# Nanobody variants against a Clostridia L,D-transpeptidase

Target, L,D-transpeptidase from a Clostridia bacterium: MSRVVIQLSKAQLRIEKEDGTSLVFPVGVGRPDSPTRTGTFEIIGKETGVKRSAGTRTIYISMYGKICGIFGTAQARAVGRPTTRGCIAMLNKDIEVIYDMVDVGDMVEIIP

Starting nanobody (both chains numbered sequentially): EVQLVESGGGLVQAGGSLRLSCVASGIDVETKALAWYRQPPGNERDWVATILGSYRSVADSVKGRFTVSRDNAKNTLYLQMNSLEPEDTATYYCWDYLLDIWGQGTLVTVSS

The two are predicted to dock like this:
Amino acid sequence: MSRVVIQLSKAQLRIEKEDGTSLVFPVGVGRPDSPTRTGTFEIIGKETGVKRSAGTRTIYISMYGKICGIFGTAQARAVGRPTTRGCIAMLNKDIEVIYDMVDVGDMVEIIP
Amino acid sequence: EVQLVESGGGLVQAGGSLRLSCVASGIDVETKALAWYRQPPGNERDWVATILGSYRSVADSVKGRFTVSRDNAKNTLYLQMNSLEPEDTATYYCWDYLLDIWGQGTLVTVSS
């Protein structure tokens, strides 16, 4: 079971495996006018083959019952910055790594 | 082509019940992140319910009164609405999260 922490101020996702290894990736976070919610949220689903956005993976999280995603993107400008309407963007190559490290029921912590 | 078509709306007395249907084509409802939203007259769309796999959630304002479900064989999403109140009057939409596709909506009017 991996521990996922997204730090909004750094626009970074950190994932820590049970064996102590950790990885850090740049992410797109919510713009100031549409900020990403902070809290601890459950992963409720995962999906491959995101057709419209050229994304290769989506990890669905529940934010107080509403669906939000950590979603893949081919656009490098979308990560490392506050670029989204509130959900989390990752480069396709990066989300493909973490996709296999998380399962439904795992928690994602989102902090300032 | 992906289409979502809502039906089952109508005029109902307060305290009554109604079941809305959303028939999908071009996607399988079994595997997709789907939601019900509603738009009261003169207001913005509000989230009502989410379904993804076995995960289901409803907004606090309808908890205990509304239930989301699906029939995979009919490729149909349902919203069961019980104990209806005049405040539930709205156009109800189904929505596919990943594709950002909405149905045309079905009007529910709850009279006092």

No binder here was made or assayed; all structures and binding effects are computed predictions.

## 1. T31I + L98H

Binder T31 in CDR1 made no stable target contact, while L98 in CDR3 lay against target E47 and V50. This variant was predicted to bind less tightly than its parent, the starting design. I31 remained off the interface, and H98 hydrogen-bonded to E47 but lost V50. The new bond apparently did not compensate, although either mutation could have caused the decline.

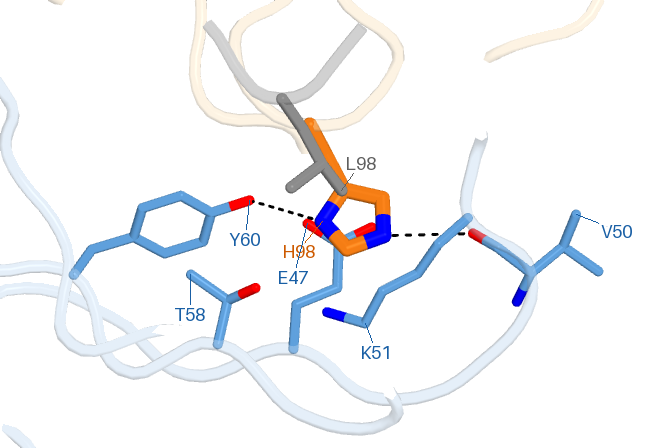
L98H near target E47, V50 and Y60, with the old side chain gray, the new one orange and target residues blue. Throughout, dashed lines are the polar contacts of just the one model drawn; the description keeps to bonds found in a majority of the models.

## 2. L52Q + L98F

Binder L52 in CDR2 rested on target I44 and Y60, and L98 on E47 and V50. The mutations yielded a binder expected to grip less firmly than the parent. Q52 traded I44 for I67, and F98 moved to target K51, T58 and Y60. Binder Y97 lost Y60 and switched its backbone hydrogen-bond partner from target G69 to I67, suggesting that the bulkier neighbor had displaced it.

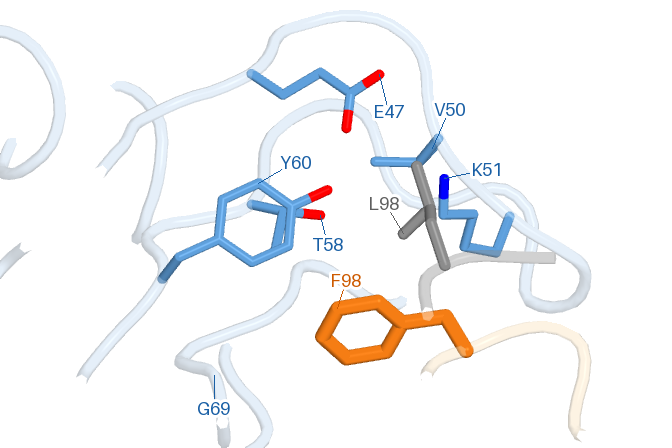
L98F with target E47, V50, K51, T58, Y60 and G69.

## 3. L52M + L99E

Binder L52 contacted target I44 and Y60, and L99 in CDR3 leaned on R52. The variant showed improved predicted binding and became the parent. M52 kept both contacts and added G45, while E99 stayed against target R52 and hydrogen-bonded to it through its own backbone. Binder K32 also settled against E47, and S57 left G65. Methionine's flexible reach and an acid near arginine were both plausible gains, but were not tested separately.

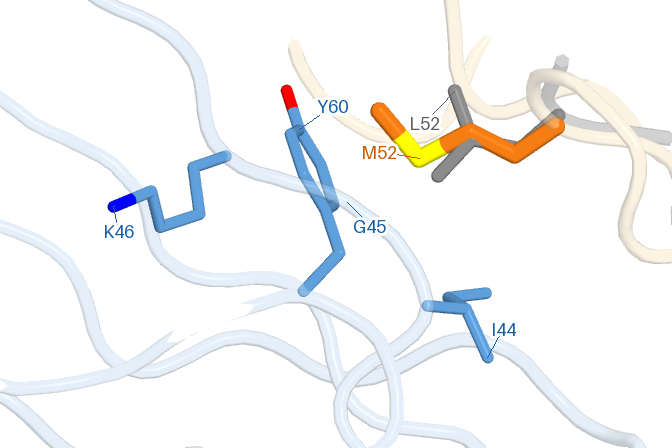
L52M with target I44, G45, K46 and Y60.

## 4. A33P

Binder A33 in CDR1 sat against target Y60 and I67. The modelled effect of proline was to reduce binding relative to the parent. P33 kept both contacts, but binder L98 shifted from target V50 onto Y60. The proline ring and the leucine may have competed for room around that tyrosine.

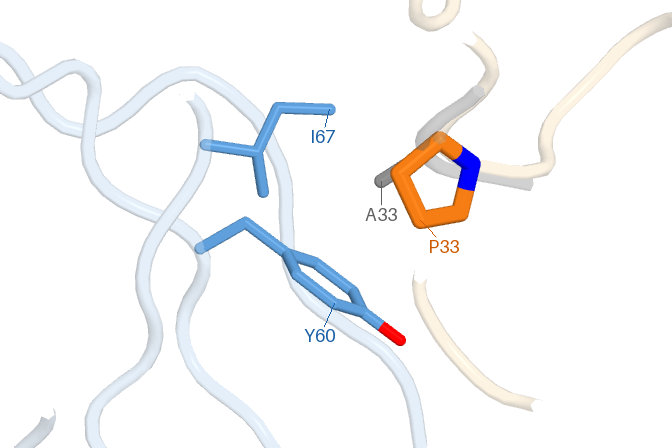
A33P with target Y60 and I67.

## 5. Y97P + E99N

Binder Y97 in CDR3 contacted target Y60, I67 and C68 and hydrogen-bonded to the G69 backbone; E99 engaged R52. In predicted binding, this pair fell far below the parent. P97 retained only I67, and N99 merely grazed R52. Losing the aromatic ring probably mattered, though the lost charge at 99 may have contributed.

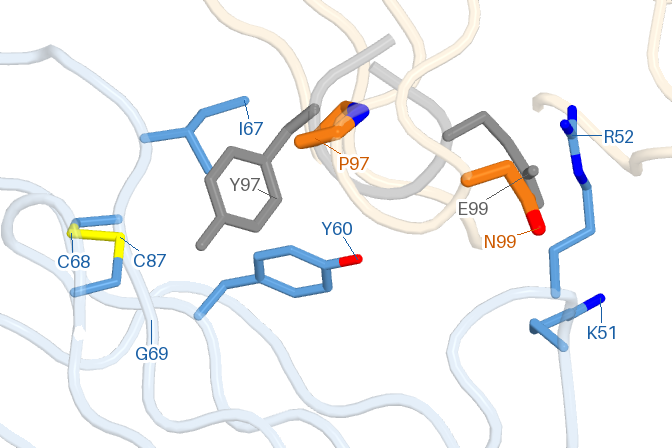
Y97P + E99N with target R52, Y60, I67, C68 and G69.

## 6. Y97Q

This mutation replaced only binder Y97, which bridged target Y60, I67, C68 and G69. The variant was predicted to bind far less tightly than the parent. It could not be placed reliably on the target, so no new contacts could be assigned. Glutamine can form hydrogen bonds, but presumably lacked the broad nonpolar face this site favored.

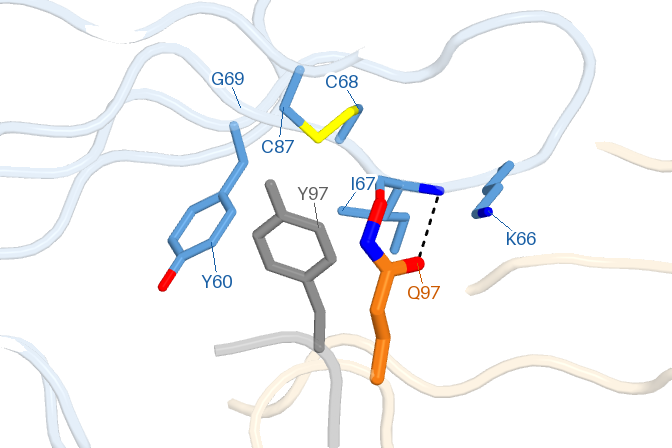
Y97Q with target Y60, I67, C68 and G69.

## 7. A33I

The methyl group of binder A33 met target Y60 and I67. Isoleucine gave a binder expected to hold the target far less firmly than the parent. No dependable binding geometry emerged. Although its hydrophobicity suited these neighbors, the branched side chain was probably too large for the space.

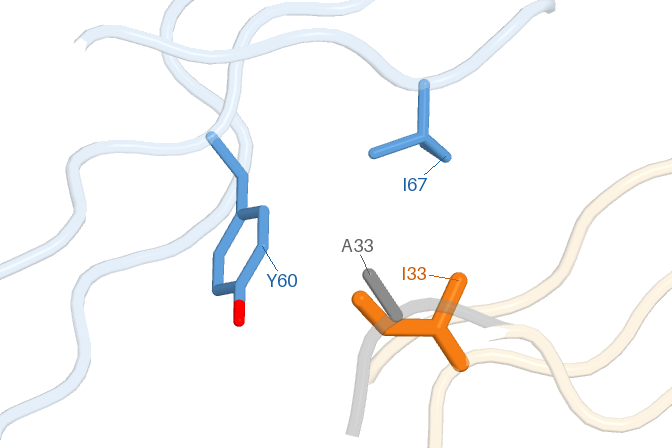
A33I with target Y60 and I67.

## 8. Y55R + D100E

Binder Y55 in CDR2 lay on target I44 and S62 and hydrogen-bonded to S62, whereas D100 in CDR3 only brushed R52. The variant showed greatly reduced predicted binding, and its position on the target was uncertain. Replacing a well-seated ring with a flexible cation seemed a likelier cause than lengthening a peripheral acid, but neither change was isolated.

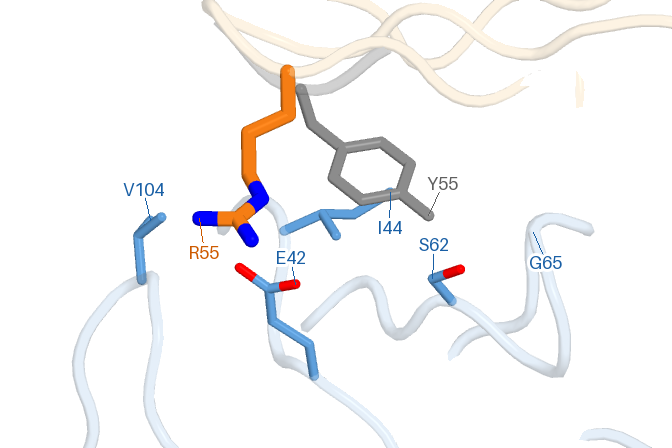
Y55R, with the variant overlaid on the parent's pose, near target E42, I44, S62 and G65.

## 9. L98A

In the current parent, binder L98 rested on target V50. Shortening it to alanine improved computed binding, and the variant became the parent. A98 made only glancing contact with target E47, V50, R52 and Y60. Added contacts therefore did not explain the gain; removing bulk may have let the surrounding interface sit more comfortably.

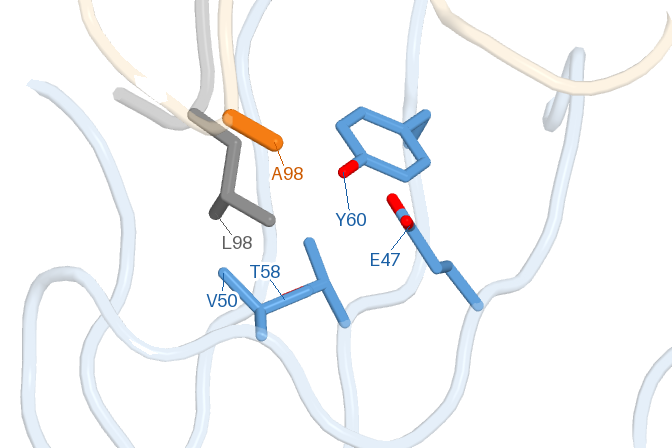
L98A with target E47, V50, T58 and Y60.

## 10. A33P

Binder A33, still against target Y60 and I67, was again changed to proline, now alongside A98. This variant outperformed the parent in predicted binding and replaced it. P33 touched the same two residues. Its background differed from that of variant 4 only by L98A, suggesting that the smaller residue left room for the ring, which may also have stiffened CDR1.

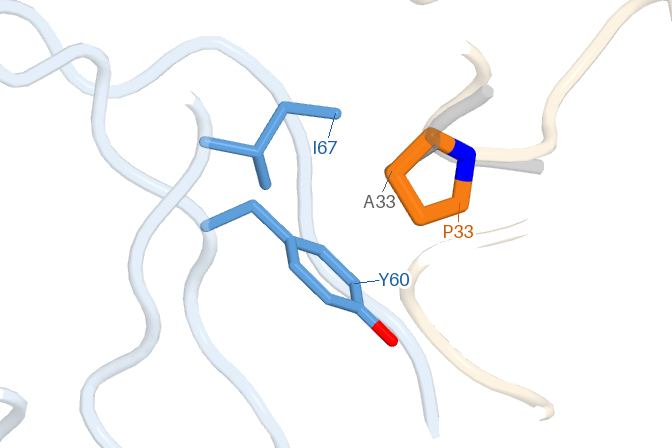
A33P in the A98 background, with target Y60 and I67.

## 11. T50H

Binder T50 in CDR2 hydrogen-bonded to the target G65 backbone and touched I67. The histidine variant was expected to bind much less tightly than the parent. H50 contacted K66 and I67 and bonded to the I67 backbone instead. Binder S57 gained a bond to G65 and E99 added contacts with K51 and R52, but Y55 lost a contact with E42. The larger ring probably shifted CDR2 out of its preferred fit, despite the extra bonds.

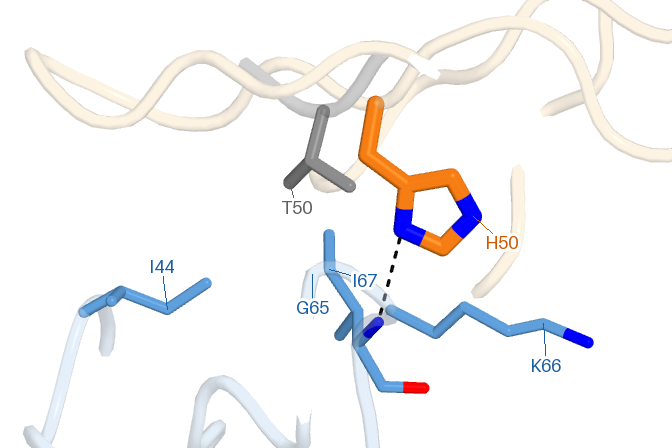
T50H with target I44, G65, K66 and I67.

## 12. Y55L

In this parent, binder Y55 spanned target E42, I44 and S62 and hydrogen-bonded to S62. Leucine produced a binder with a far weaker predicted grip. L55 reached only I44. Hydrophobic contact alone evidently could not replace a ring whose hydroxyl also served the polar edge of this patch.

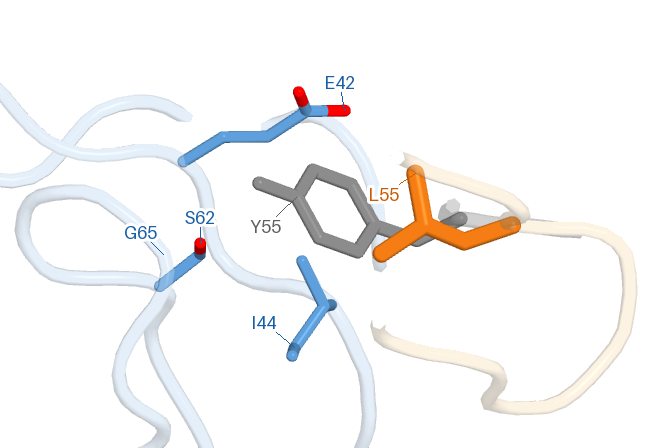
Y55L with target E42, I44, S62 and G65.

## 13. Y55M

Methionine next replaced binder Y55 at target E42, I44 and S62. The variant showed sharply reduced binding in the prediction. M55 kept only I44, while binder E99 picked up target K51. A longer, more flexible chain recovered neither polar neighbor, suggesting that length was no substitute for tyrosine's shape and hydroxyl.

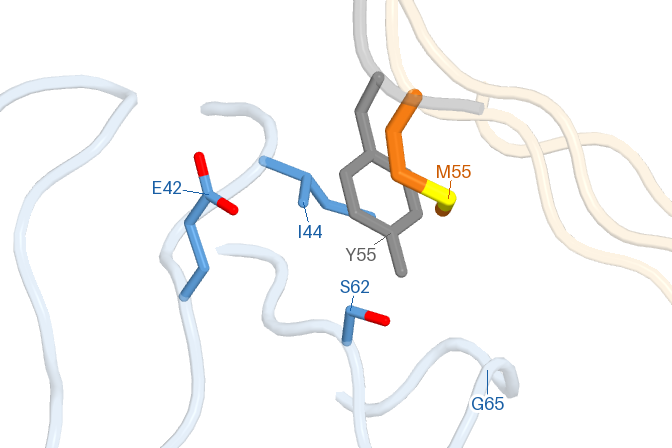
Y55M with target E42, I44, S62 and G65.

## 14. T50D + Y97F

Binder T50 and Y97 bonded to the target backbone at G65 and G69, respectively, and both touched I67. Together the mutations greatly reduced modelled binding. F97 kept Y60, I67 and C68 and added F71 but, lacking a hydroxyl, lost the G69 bond. D50 bonded to the I67 backbone. Binder Y55 and S57 gained bonds to G65, Y55 traded E42 for I67, and M52 lost I44. The missing hydroxyl, the new charge beside nonpolar I67, or both could have been responsible.

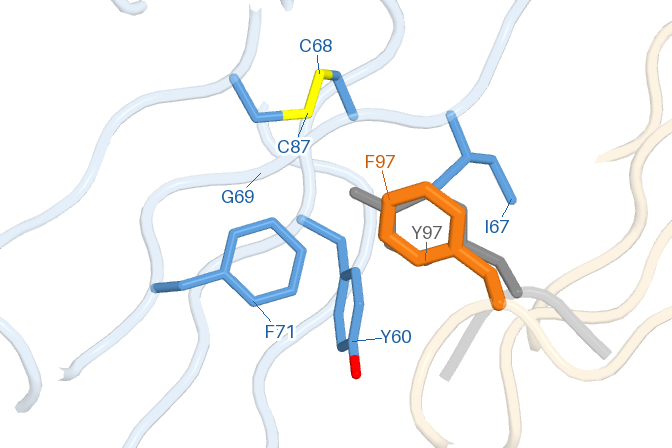
Y97F with target Y60, I67, C68, G69 and F71.

## 15. Y55W + Y97K

Binder Y55 engaged target E42, I44 and S62, and Y97 engaged Y60, I67, C68 and G69. The double mutant ranked far below the parent in predicted binding. W55 touched I44 and S62 but lost E42 and the hydrogen bond, K97 retained only I67, and binder E99 gained K51. Both tyrosine sites were stripped of interactions, so the cost could not be assigned to either.

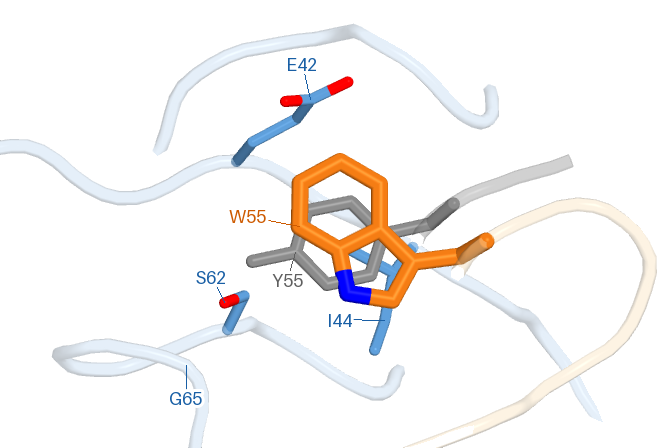
Y55W with target E42, I44, S62 and G65.

## 16. Y55I

Isoleucine took the place of binder Y55, the partner of target E42, I44 and S62. The variant was computed to bind far less tightly than the parent. Like leucine and methionine, I55 contacted only I44. The shared result pointed to the missing ring and S62 bond, rather than to any particular aliphatic shape.

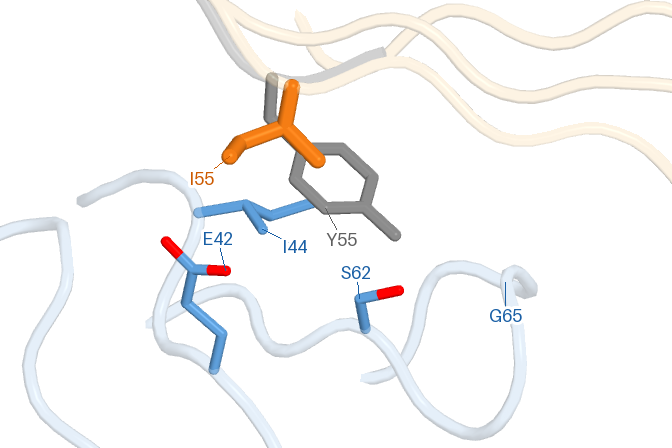
Y55I with target E42, I44, S62 and G65.

## 17. Y97M

Binder Y97, lying across target Y60, I67 and C68 and bonded to G69, became methionine. The resulting binder was expected to grip less firmly than the parent. M97 preserved the three packing contacts but not the hydrogen bond. That retained nonpolar contact may explain why the decline was milder than with glutamine.

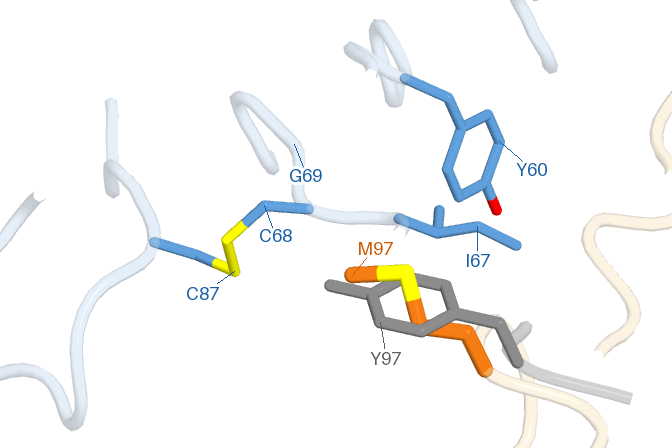
Y97M with target Y60, I67, C68 and G69.

## 18. K32F + A35V

In CDR1, binder K32 formed a salt bridge with target E47, and A35 only skimmed I67. The variant showed much weaker predicted binding. F32 and V35 made marginal contact with E47 and I67, respectively, while binder E99 and D100 added contacts around target K51 and R52. Loss of the charge pair was the likeliest cause, although an effect of A35V could not be excluded.

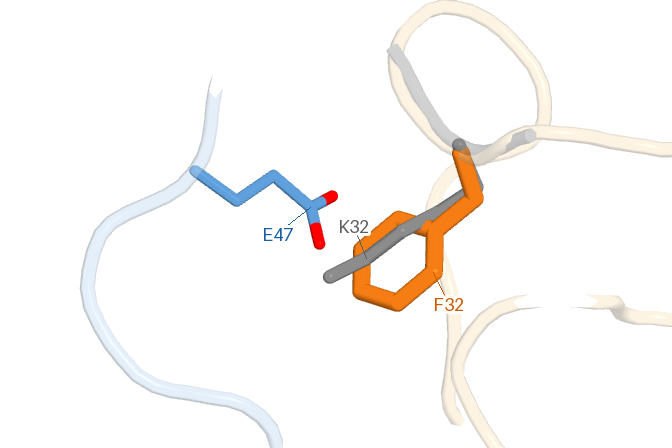
K32F with target E47.

## 19. M52W + A98W

Binder M52 lay along target I44, G45 and Y60, while A98 lightly touched E47, V50, R52 and Y60. The two tryptophans greatly reduced predicted binding, and no trustworthy arrangement of the complex was obtained. Both positions bordered target Y60, so one or both large rings probably overcrowded that area.

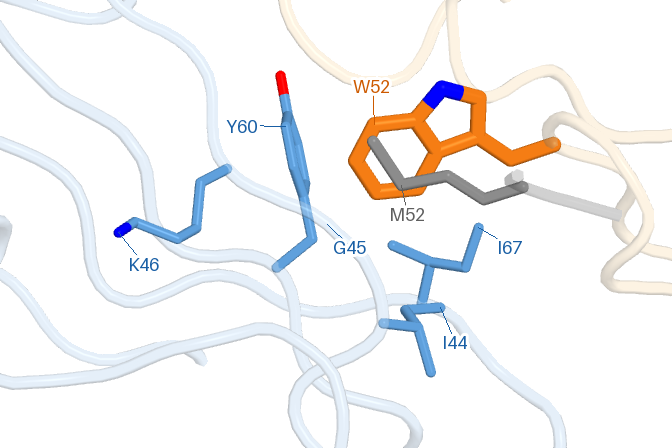
M52W with target I44, G45, K46, Y60 and I67.

## Final design and target preferences

The best design was variant 10, carrying A33P + L52M + L98A + L99E. It was predicted to bind far better than the starting nanobody, with a confidently modelled interface.

Final sequence: EVQLVESGGGLVQAGGSLRLSCVASGIDVETKPLAWYRQPPGNERDWVATIMGSYRSVADSVKGRFTVSRDNAKNTLYLQMNSLEPEDTATYYCWDYAEDIWGQGTLVTVSS

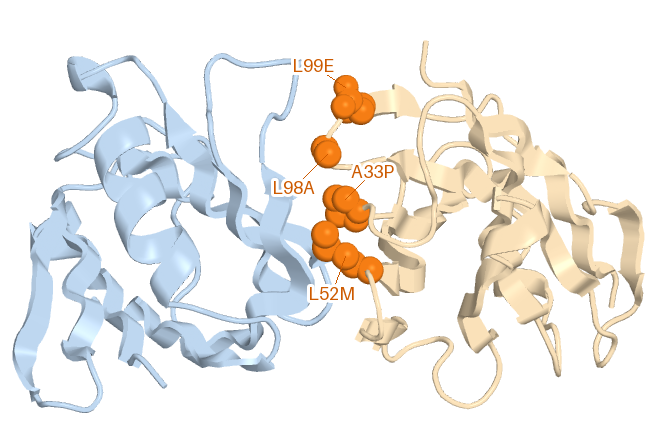
The whole final complex, with the target pale blue, the binder pale orange and side chains that differ from the start shown as orange spheres.

The predictions favored two binder tyrosines that combined packing with a hydrogen bond: Y55 over target E42, I44 and S62, and Y97 over Y60, I67 and C68, bonded to the G69 backbone. Every variant that replaced either fared worse. They also favored the small, polar T50 at the target G65 backbone and a positive K32 opposite E47, though K32 was changed only in a pair. Framework W47 contacted target G65 and K66 but was never varied.

Around target Y60, the predictions favored a close but uncrowded fit, with alanine at binder position 98 and proline at 33, the proline helping only once 98 was small. Flexible, nonpolar M52 along target I44, G45 and Y60 and acidic E99 near R52 were favorable as a pair. The changes to avoid, on these predictions, were large or branched side chains at 33 and 98, a large ring at 50 and probably 52, and any trade of the tyrosines' or threonine's hydrogen bonds for contacts elsewhere.